# Recognizing a helix and its flanking chain on a dynein light chain

This site asks a binder to cover nonpolar side chains that lie among charged ones. Shielding hydrocarbon from water is favorable, but stripping water from a charge is costly unless a polar partner replaces it. The target is a dynein light chain from the tapeworm order Cyclophyllidea, and the binder is a nanobody.

Target sequence: MKMASRYNRGRHSGKVYDITISIADMSKKMQDFIIEQVVECLNKGWHPKKMCRFIRERCNEKYGPSWDCFVSREYYGSFAYVPRHLIGFELNGLSFLIFKGT

Starting nanobody: QVQLQESGGGLVQAGGSLRLSCAASGSIGRIIQRGWYRQAPGKQRELLASIFISGSTDYADSVKDRFTISRDNAKNTVYLQINSLKPEDTAVYYCNSIAFTSSGSLRNYWGQGTQVTVSS

The predicted pose of the binder on its target:
Amino acid sequence: MKMASRYNRGRHSGKVYDITISIADMSKKMQDFIIEQVVECLNKGWHPKKMCRFIRERCNEKYGPSWDCFVSREYYGSFAYVPRHLIGFELNGLSFLIFKGT
Amino acid sequence: QVQLQESGGGLVQAGGSLRLSCAASGSIGRIIQRGWYRQAPGKQRELLASIFISGSTDYADSVKDRFTISRDNAKNTVYLQINSLKPEDTAVYYCNSIAFTSSGSLRNYWGQGTQVTVSS
């Protein structure tokens, strides 16, 4: 399934925090941790490539290796991951996929 | 929906202090971040302080050392202590929350603002 790109924005500041969870096989505590890292990256205005690196490193530190983070306008795929360690979300027209590799 | 109401603003002399409050009500979902912004006439809204769901805080360089963000989760309230106030701190102060909706989206919520006026 192809996901369409779109923009949303905040009322006044120009920062956009339109994040929609598209798939989650993950505890709420872990989801909250990851989303907190995403919000921190957005506050700093970082490019998606830097965001992915930062989030991956923070997940490795917090939950152990080996995490991966992908960002794309759309993706199709099939992959293995450690059960309960996968989240996908849409952010500002980009799809983020974060999981712990087997 | 989250509804935010600021209070605690007013007129204060330079060097003074105020404590701003922002109470959240309504359908209070998981709040990932709460923050304080300000907007002076003719200027863009600027982020001053943030407190995350984990309790971690972050501050704009222009106000760290003078401003302190804190929260009372039992009252669903976030505070901004603003000390050593200067005339250039005169602005409308807004609280903000970034929280999940019932549909699973993360959204920004804004209060209506409270005026802080610092006289010389």

On a target helix, Ile35 and Val39 sit among Asp32, Glu36, Glu40, Asn43 and Lys44. A neighboring loop and strand present Tyr17, Ile19 and Ile21. The nanobody meets this surface with its three binding loops, CDR1 to CDR3, and is numbered sequentially rather than by an antibody convention.

All structures and outcomes here are computed predictions, untested by experiment. Each design is made from and compared with the baseline, the best design so far.

## The target's loop and CDR3

The first design combines S54G in CDR2 with L106P in CDR3. Ser54 hydrogen-bonds to target Glu36, while Leu106 rests against target Ile19 and pairs with its backbone. The binder ends up with far weaker predicted binding, and no reliable complex emerges. Proline lacks an amide hydrogen and glycine lacks a hydroxyl, so either mutation could be responsible.

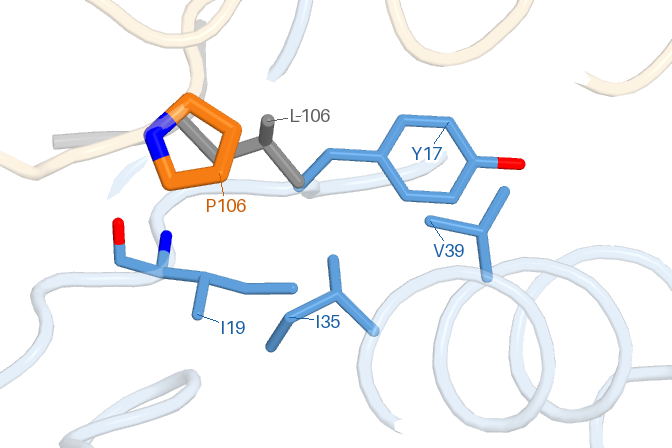
L106P laid onto the earlier pose near target Tyr17, Ile19, Ile35 and Val39, with the old side chain gray, the new one orange and target residues blue. The close-ups each come from a single predicted structure, whose polar contacts are dashed; the discussion ignores those that don't recur across predictions.

N108D changes a CDR3 asparagine that only grazes target Tyr17. I'd call it a winner for predicted binding, and it enters the baseline. Asp108 settles against Tyr17, and binder Leu106 now also reaches target Ile35. A negative charge may suit the target's basic N-terminal stretch, although no salt bridge appears.

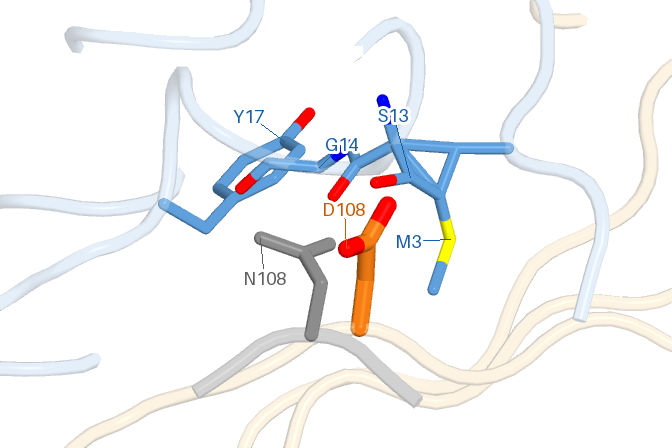
N108D beside target Met3, Ser13, Gly14 and Tyr17.

L106D and D108L exchange two CDR3 side chains: the leucine against target Ile19 and Ile35, and the aspartate against target Tyr17. What the exchange produces is far weaker predicted binding, with no dependable pose. Burying a carboxylate between isoleucines is a plausible cost, but it cannot be separated from the loss of Asp108.

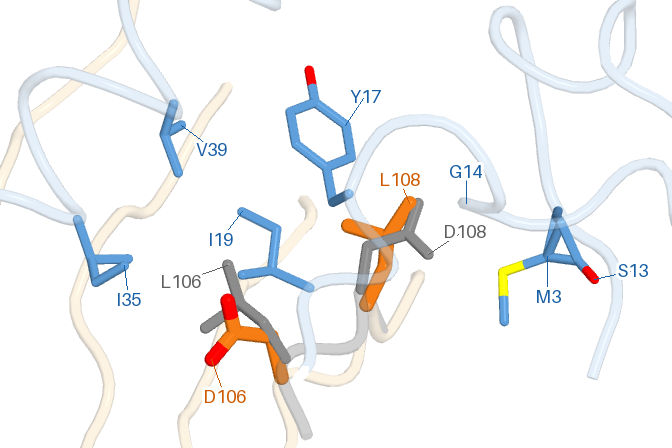
L106D and D108L laid onto the earlier pose, with target Tyr17, Ile19, Ile35 and Val39.

## Along the target's helix

I53P replaces a CDR2 isoleucine that leans on target Asp32. With this mutation the binder is predicted to end up binding worse, and the baseline stands. Pro53 only brushes target Glu36, while binder Ile32 trades contact with Glu36 for target Val39. The lost packing against Asp32 may be the cost.

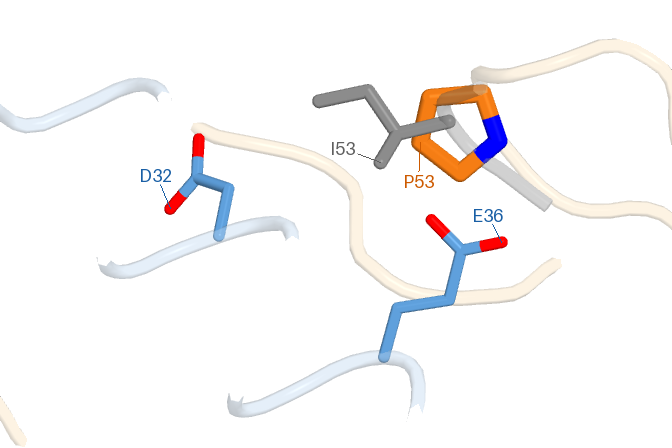
I53P beside target Asp32 and Glu36.

The next design pairs I53P with D58F, also in CDR2, where Asp58 forms a salt bridge with target Lys44. I'd call the pair a predicted winner, and both mutations are carried forward. The nanobody shifts, Phe58 lies against target Asn43 and Lys44, and binder Gly104 gains a backbone hydrogen bond with target Ile21. Since I53P alone is unfavorable, the gain points to D58F. A ring against lysine's hydrocarbon stem may be worth more than an ion pair competing with water.

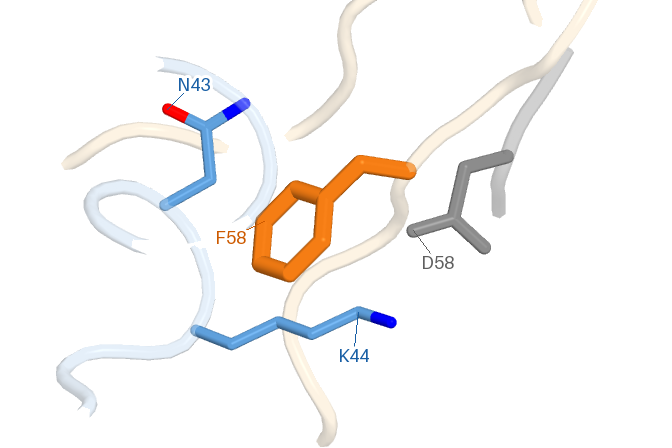
D58F beside target Asn43 and Lys44.

S56R in CDR2 and T101D in CDR3 alter residues with no persistent target contact. What they produce is tighter predicted binding, and both join the baseline. Arg56 forms a salt bridge with target Glu40 and lies against target Arg58, while Asp101 stays unengaged. The new bridge is the likelier cause, though it is not tested alone. The gain comes despite nearby positive charges on target Lys44 and Arg58, and despite the loss of CDR3 hydrogen bonds to target Ile19, Thr20 and Ile21.

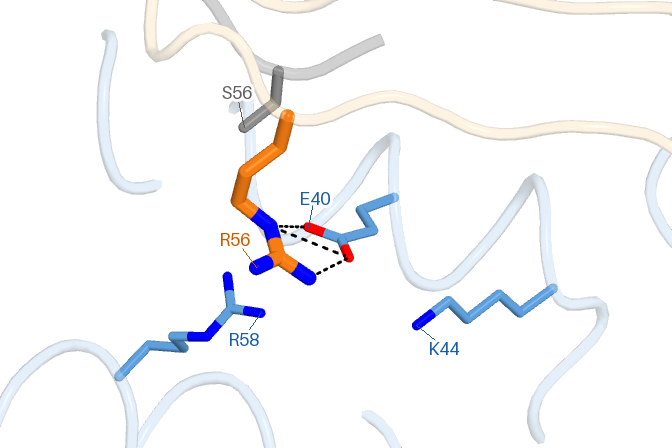
S56R among target Glu40, Lys44 and Arg58.

R30K in CDR1 comes with I98L in CDR3. Arg30 lies against target Lys28 and ion-pairs with target Asp32, and Ile98 touches target Tyr17. As for this pair, the modelled binder ends up binding worse, so neither is kept. Leu98 contacts target Val16 as well as Tyr17, but Lys30 scarcely reaches its former partners and loses the bridge. Arginine's longer, forked side chain may matter beyond its charge.

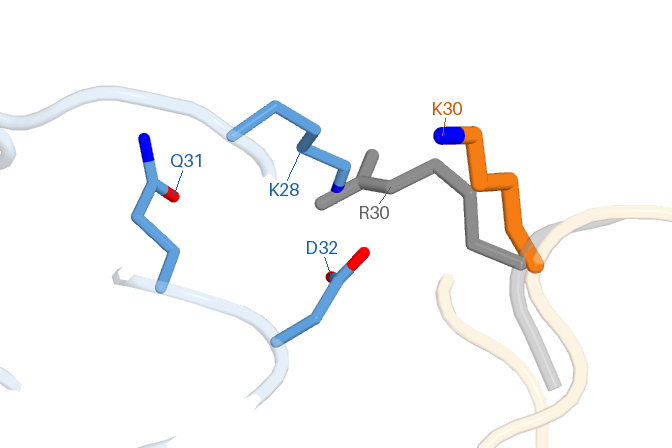
R30K near target Lys28, Gln31 and Asp32.

## The rim and center of the interface

S102D adds a charge at a CDR3 position with no lasting target contact. I'd call it neutral for predicted binding, and the baseline keeps serine. Asp102 finds no partner either, presumably remaining in water.

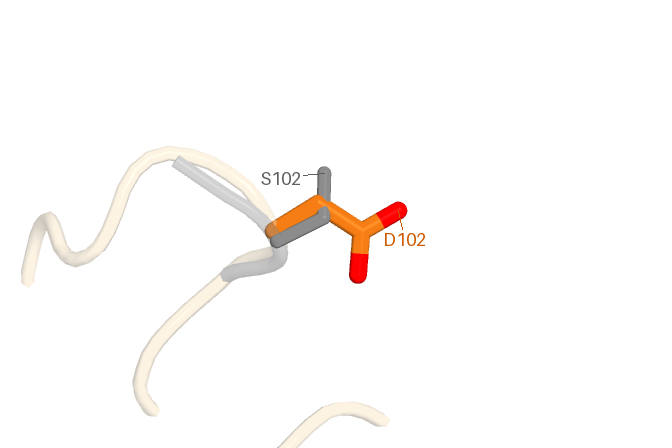
S102D, with no target residue close enough to be drawn.

F52E replaces the CDR2 ring that covers target Glu36, Val39 and Glu40. What it produces is far weaker predicted binding, and the nanobody can no longer be placed with confidence. The likely penalty is twofold: the valine loses its nonpolar cover, and a carboxylate arrives between two others.

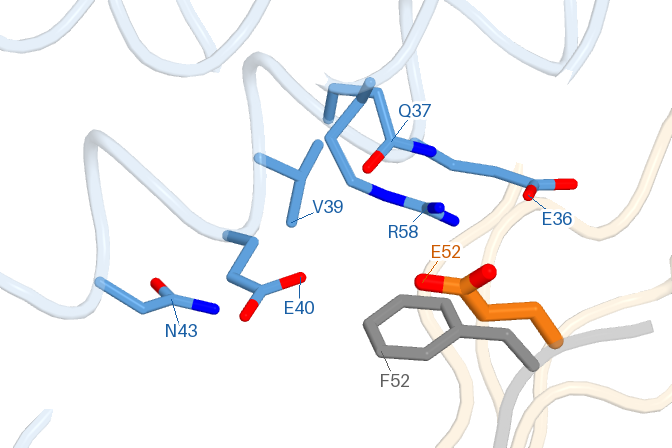
F52E with target Glu36, Val39, Glu40 and their neighbors.

Q33W in CDR1 accompanies S50T and P53K in CDR2. In the baseline, Gln33 touches target Val39 and hydrogen-bonds to target Tyr17 and Asn43, Ser50 skims that asparagine, and Pro53 now rests on target Glu36. This binder ends up far worse in predicted binding, without a trustworthy pose. Tryptophan may be too bulky for glutamine's polar niche, but no single mutation can be blamed.

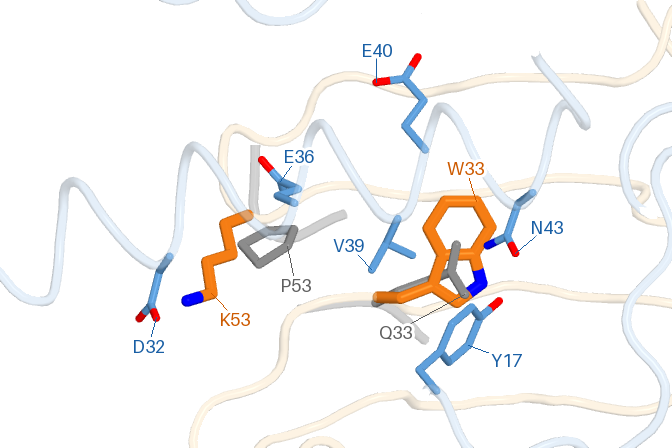
Q33W and P53K with target Tyr17, Glu36, Val39 and Asn43.

F58M removes the ring on target Asn43 and Lys44, and D108Q neutralizes the aspartate that now touches target Val16 and hydrogen-bonds to its backbone. I'd call the pair a heavy loser for predicted binding. The pose moves, with Met58 against target Glu40 and Lys44, and Gln108 against target Tyr17 without the backbone bond. Both the flat ring and the short carboxylate may help hold the nanobody in register.

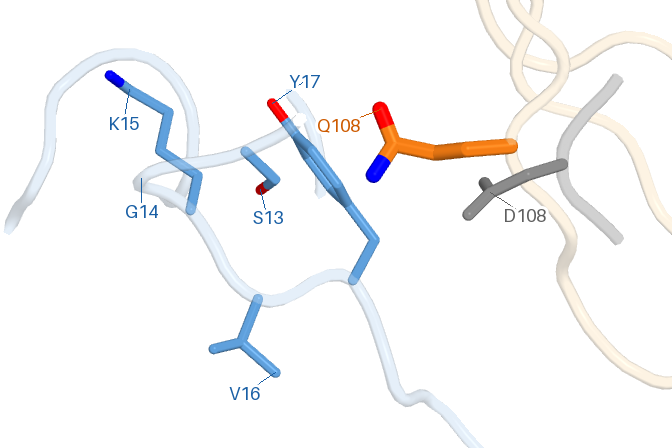
D108Q beside the target stretch from Ser13 to Tyr17.

F52I, S54R and F100N span CDR2 and CDR3. Phe52 covers target Glu36, Val39 and Glu40, Ser54 lightly touches target Glu36, and Phe100 sits on target Ile21 and Ile35. What they produce together is far weaker predicted binding and no well-defined complex. Losing both aromatic surfaces is a plausible cause, though the added arginine could contribute.

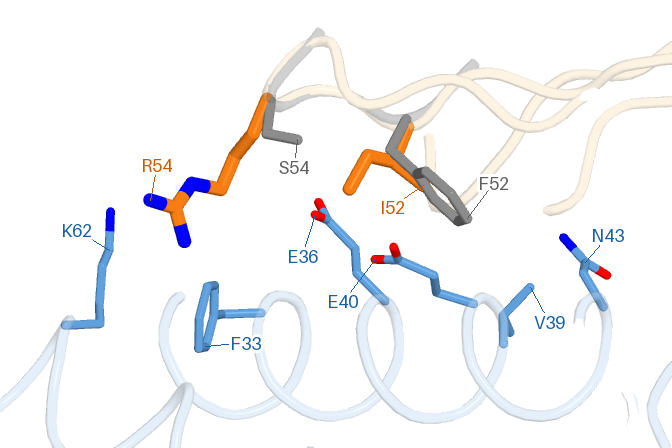
F52I and S54R laid onto the earlier pose, with target Phe33, Glu36, Val39 and Glu40.

F100L alone changes the CDR3 ring on target Ile21 and Ile35. The binder is expected to end up binding about as well as before, and Phe100 stays. Leu100 reaches both isoleucines, which suggests that nonpolar bulk suffices here.

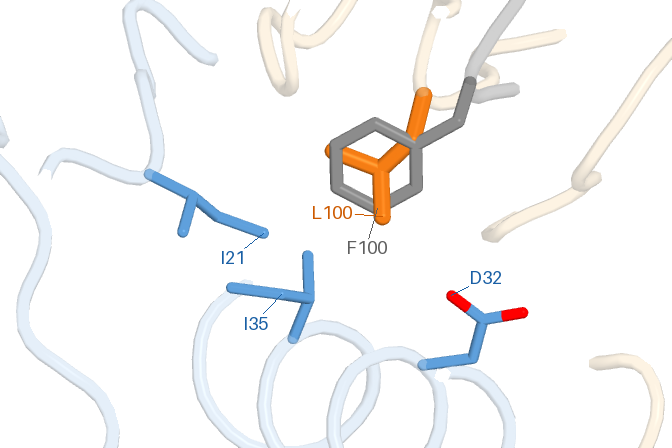
F100L beside target Ile21, Asp32 and Ile35.

## CDR2 and its surroundings

G29S, S50A and S105I place one mutation in each binding loop. Ser50 grazes target Asn43, while Gly29 and Ser105 have no steady partner. I'd call the trio a winner for predicted binding, and it becomes the baseline. The new residues engage the target no more than the old ones. Elsewhere, binder Phe100 gains contact with target Asp32, and binder Leu106 with target Ile35, while contacts with target Tyr17 and Arg58 are lost. These changes do not clearly explain the improvement.

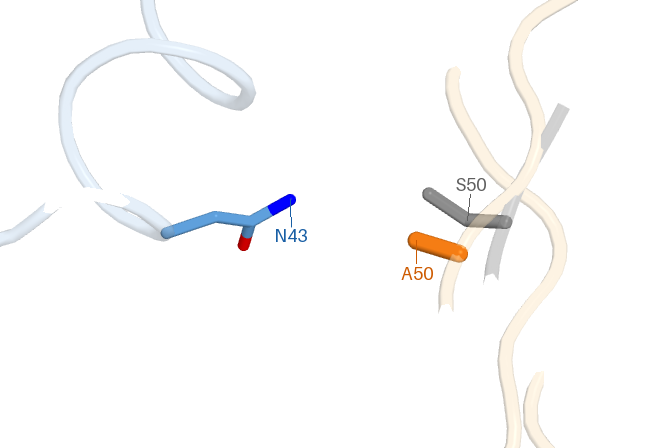
S50A near target Asn43.

P53T and F58L replace the proline on target Glu36 and the ring on target Asn43 and Lys44. What they produce is far weaker predicted binding, with no credible placement. Threonine may loosen CDR2, and leucine may cover the helix less well than a flat ring.

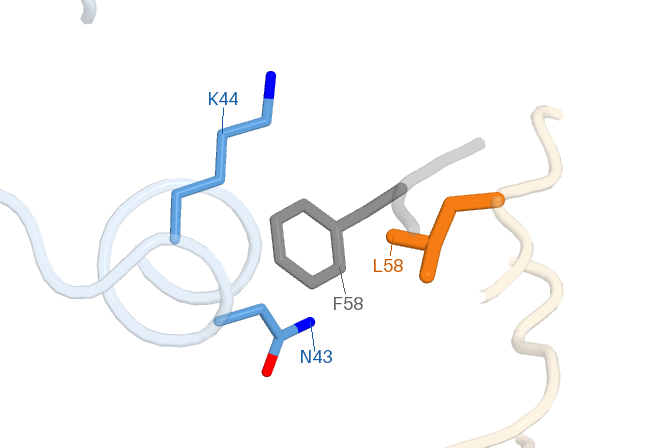
F58L beside target Asn43 and Lys44.

A50S restores serine where alanine just reaches target Asn43, and P53V replaces the proline against target Glu36. As for these mutations, the modelled binder ends up binding far worse. Val53 still touches Glu36, but Ser50 has no stable contact and the pose shifts. Binder framework residues Tyr37 and Leu47 leave target Val16 and Asn43, respectively. Proline, though unfavorable when first tried alone, may by now support the loop shape that this pose needs; the serine could matter too.

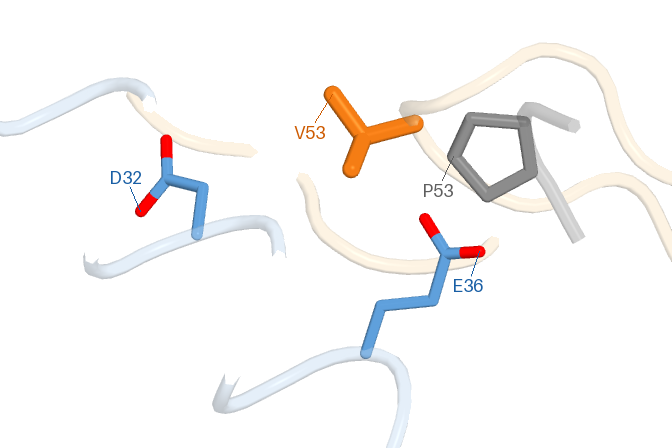
P53V near target Asp32 and Glu36.

I32H changes the CDR1 isoleucine nestled among target Asp32, Ile35, Glu36 and Val39, and P53H changes the proline on that same glutamate. I'd call this design a loser by a wide predicted margin, and its pose is uncertain. Polar rings may fit poorly where aliphatic side chains meet the helix, though their separate effects are unknown.

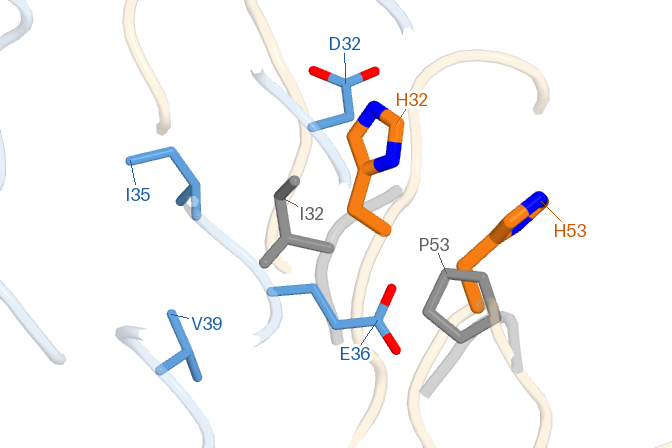
I32H and P53H laid onto the earlier pose, with target Asp32, Ile35, Glu36 and Val39.

## The assembled interface

The best design carries G29S, S50A, I53P, S56R, D58F, T101D, S105I and N108D. It is predicted to bind far better than the starting nanobody, through a confidently modelled interface.

Final nanobody: QVQLQESGGGLVQAGGSLRLSCAASGSISRIIQRGWYRQAPGKQRELLAAIFPSGRTFYADSVKDRFTISRDNAKNTVYLQINSLKPEDTAVYYCNSIAFDSSGILRDYWGQGTQVTVSS

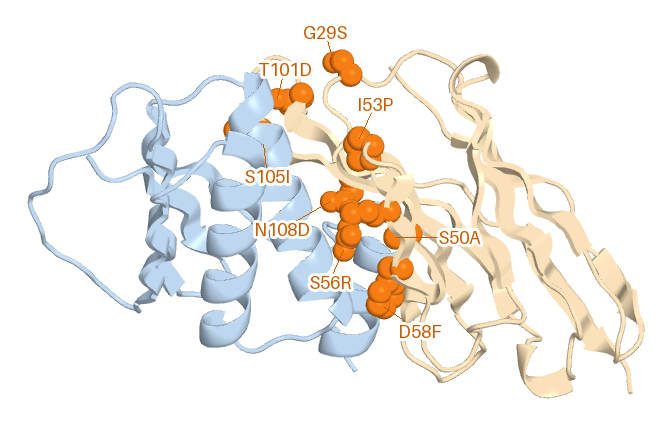
The final complex, with the target pale blue, the binder pale orange and side chains that differ from the start as orange spheres.

The predictions favor nonpolar cover across the target's helix and nearby isoleucines, supplied by binder Ile32, Phe52, Phe58, Leu106 and either phenylalanine or leucine at position 100. The evidence is most direct at positions 52, 58 and 100, since the others change only in combinations.

Around this cover, they favor well-placed polar partners: binder Arg30 for target Asp32, binder Arg56 for target Glu40, binder Gln33 for target Asn43, and binder Asp108 for the backbone of target Val16. Binder Pro53 is favored only in the company of Phe58, and Ala50 only as part of a group of mutations.

The clearest thing to avoid is an acid at binder position 52. Combined mutations also caution against polar replacements at positions 32, 100 and 106, proline at 106, a bulky ring at 33, and giving up Pro53, Phe58 or Asp108 once they are in place.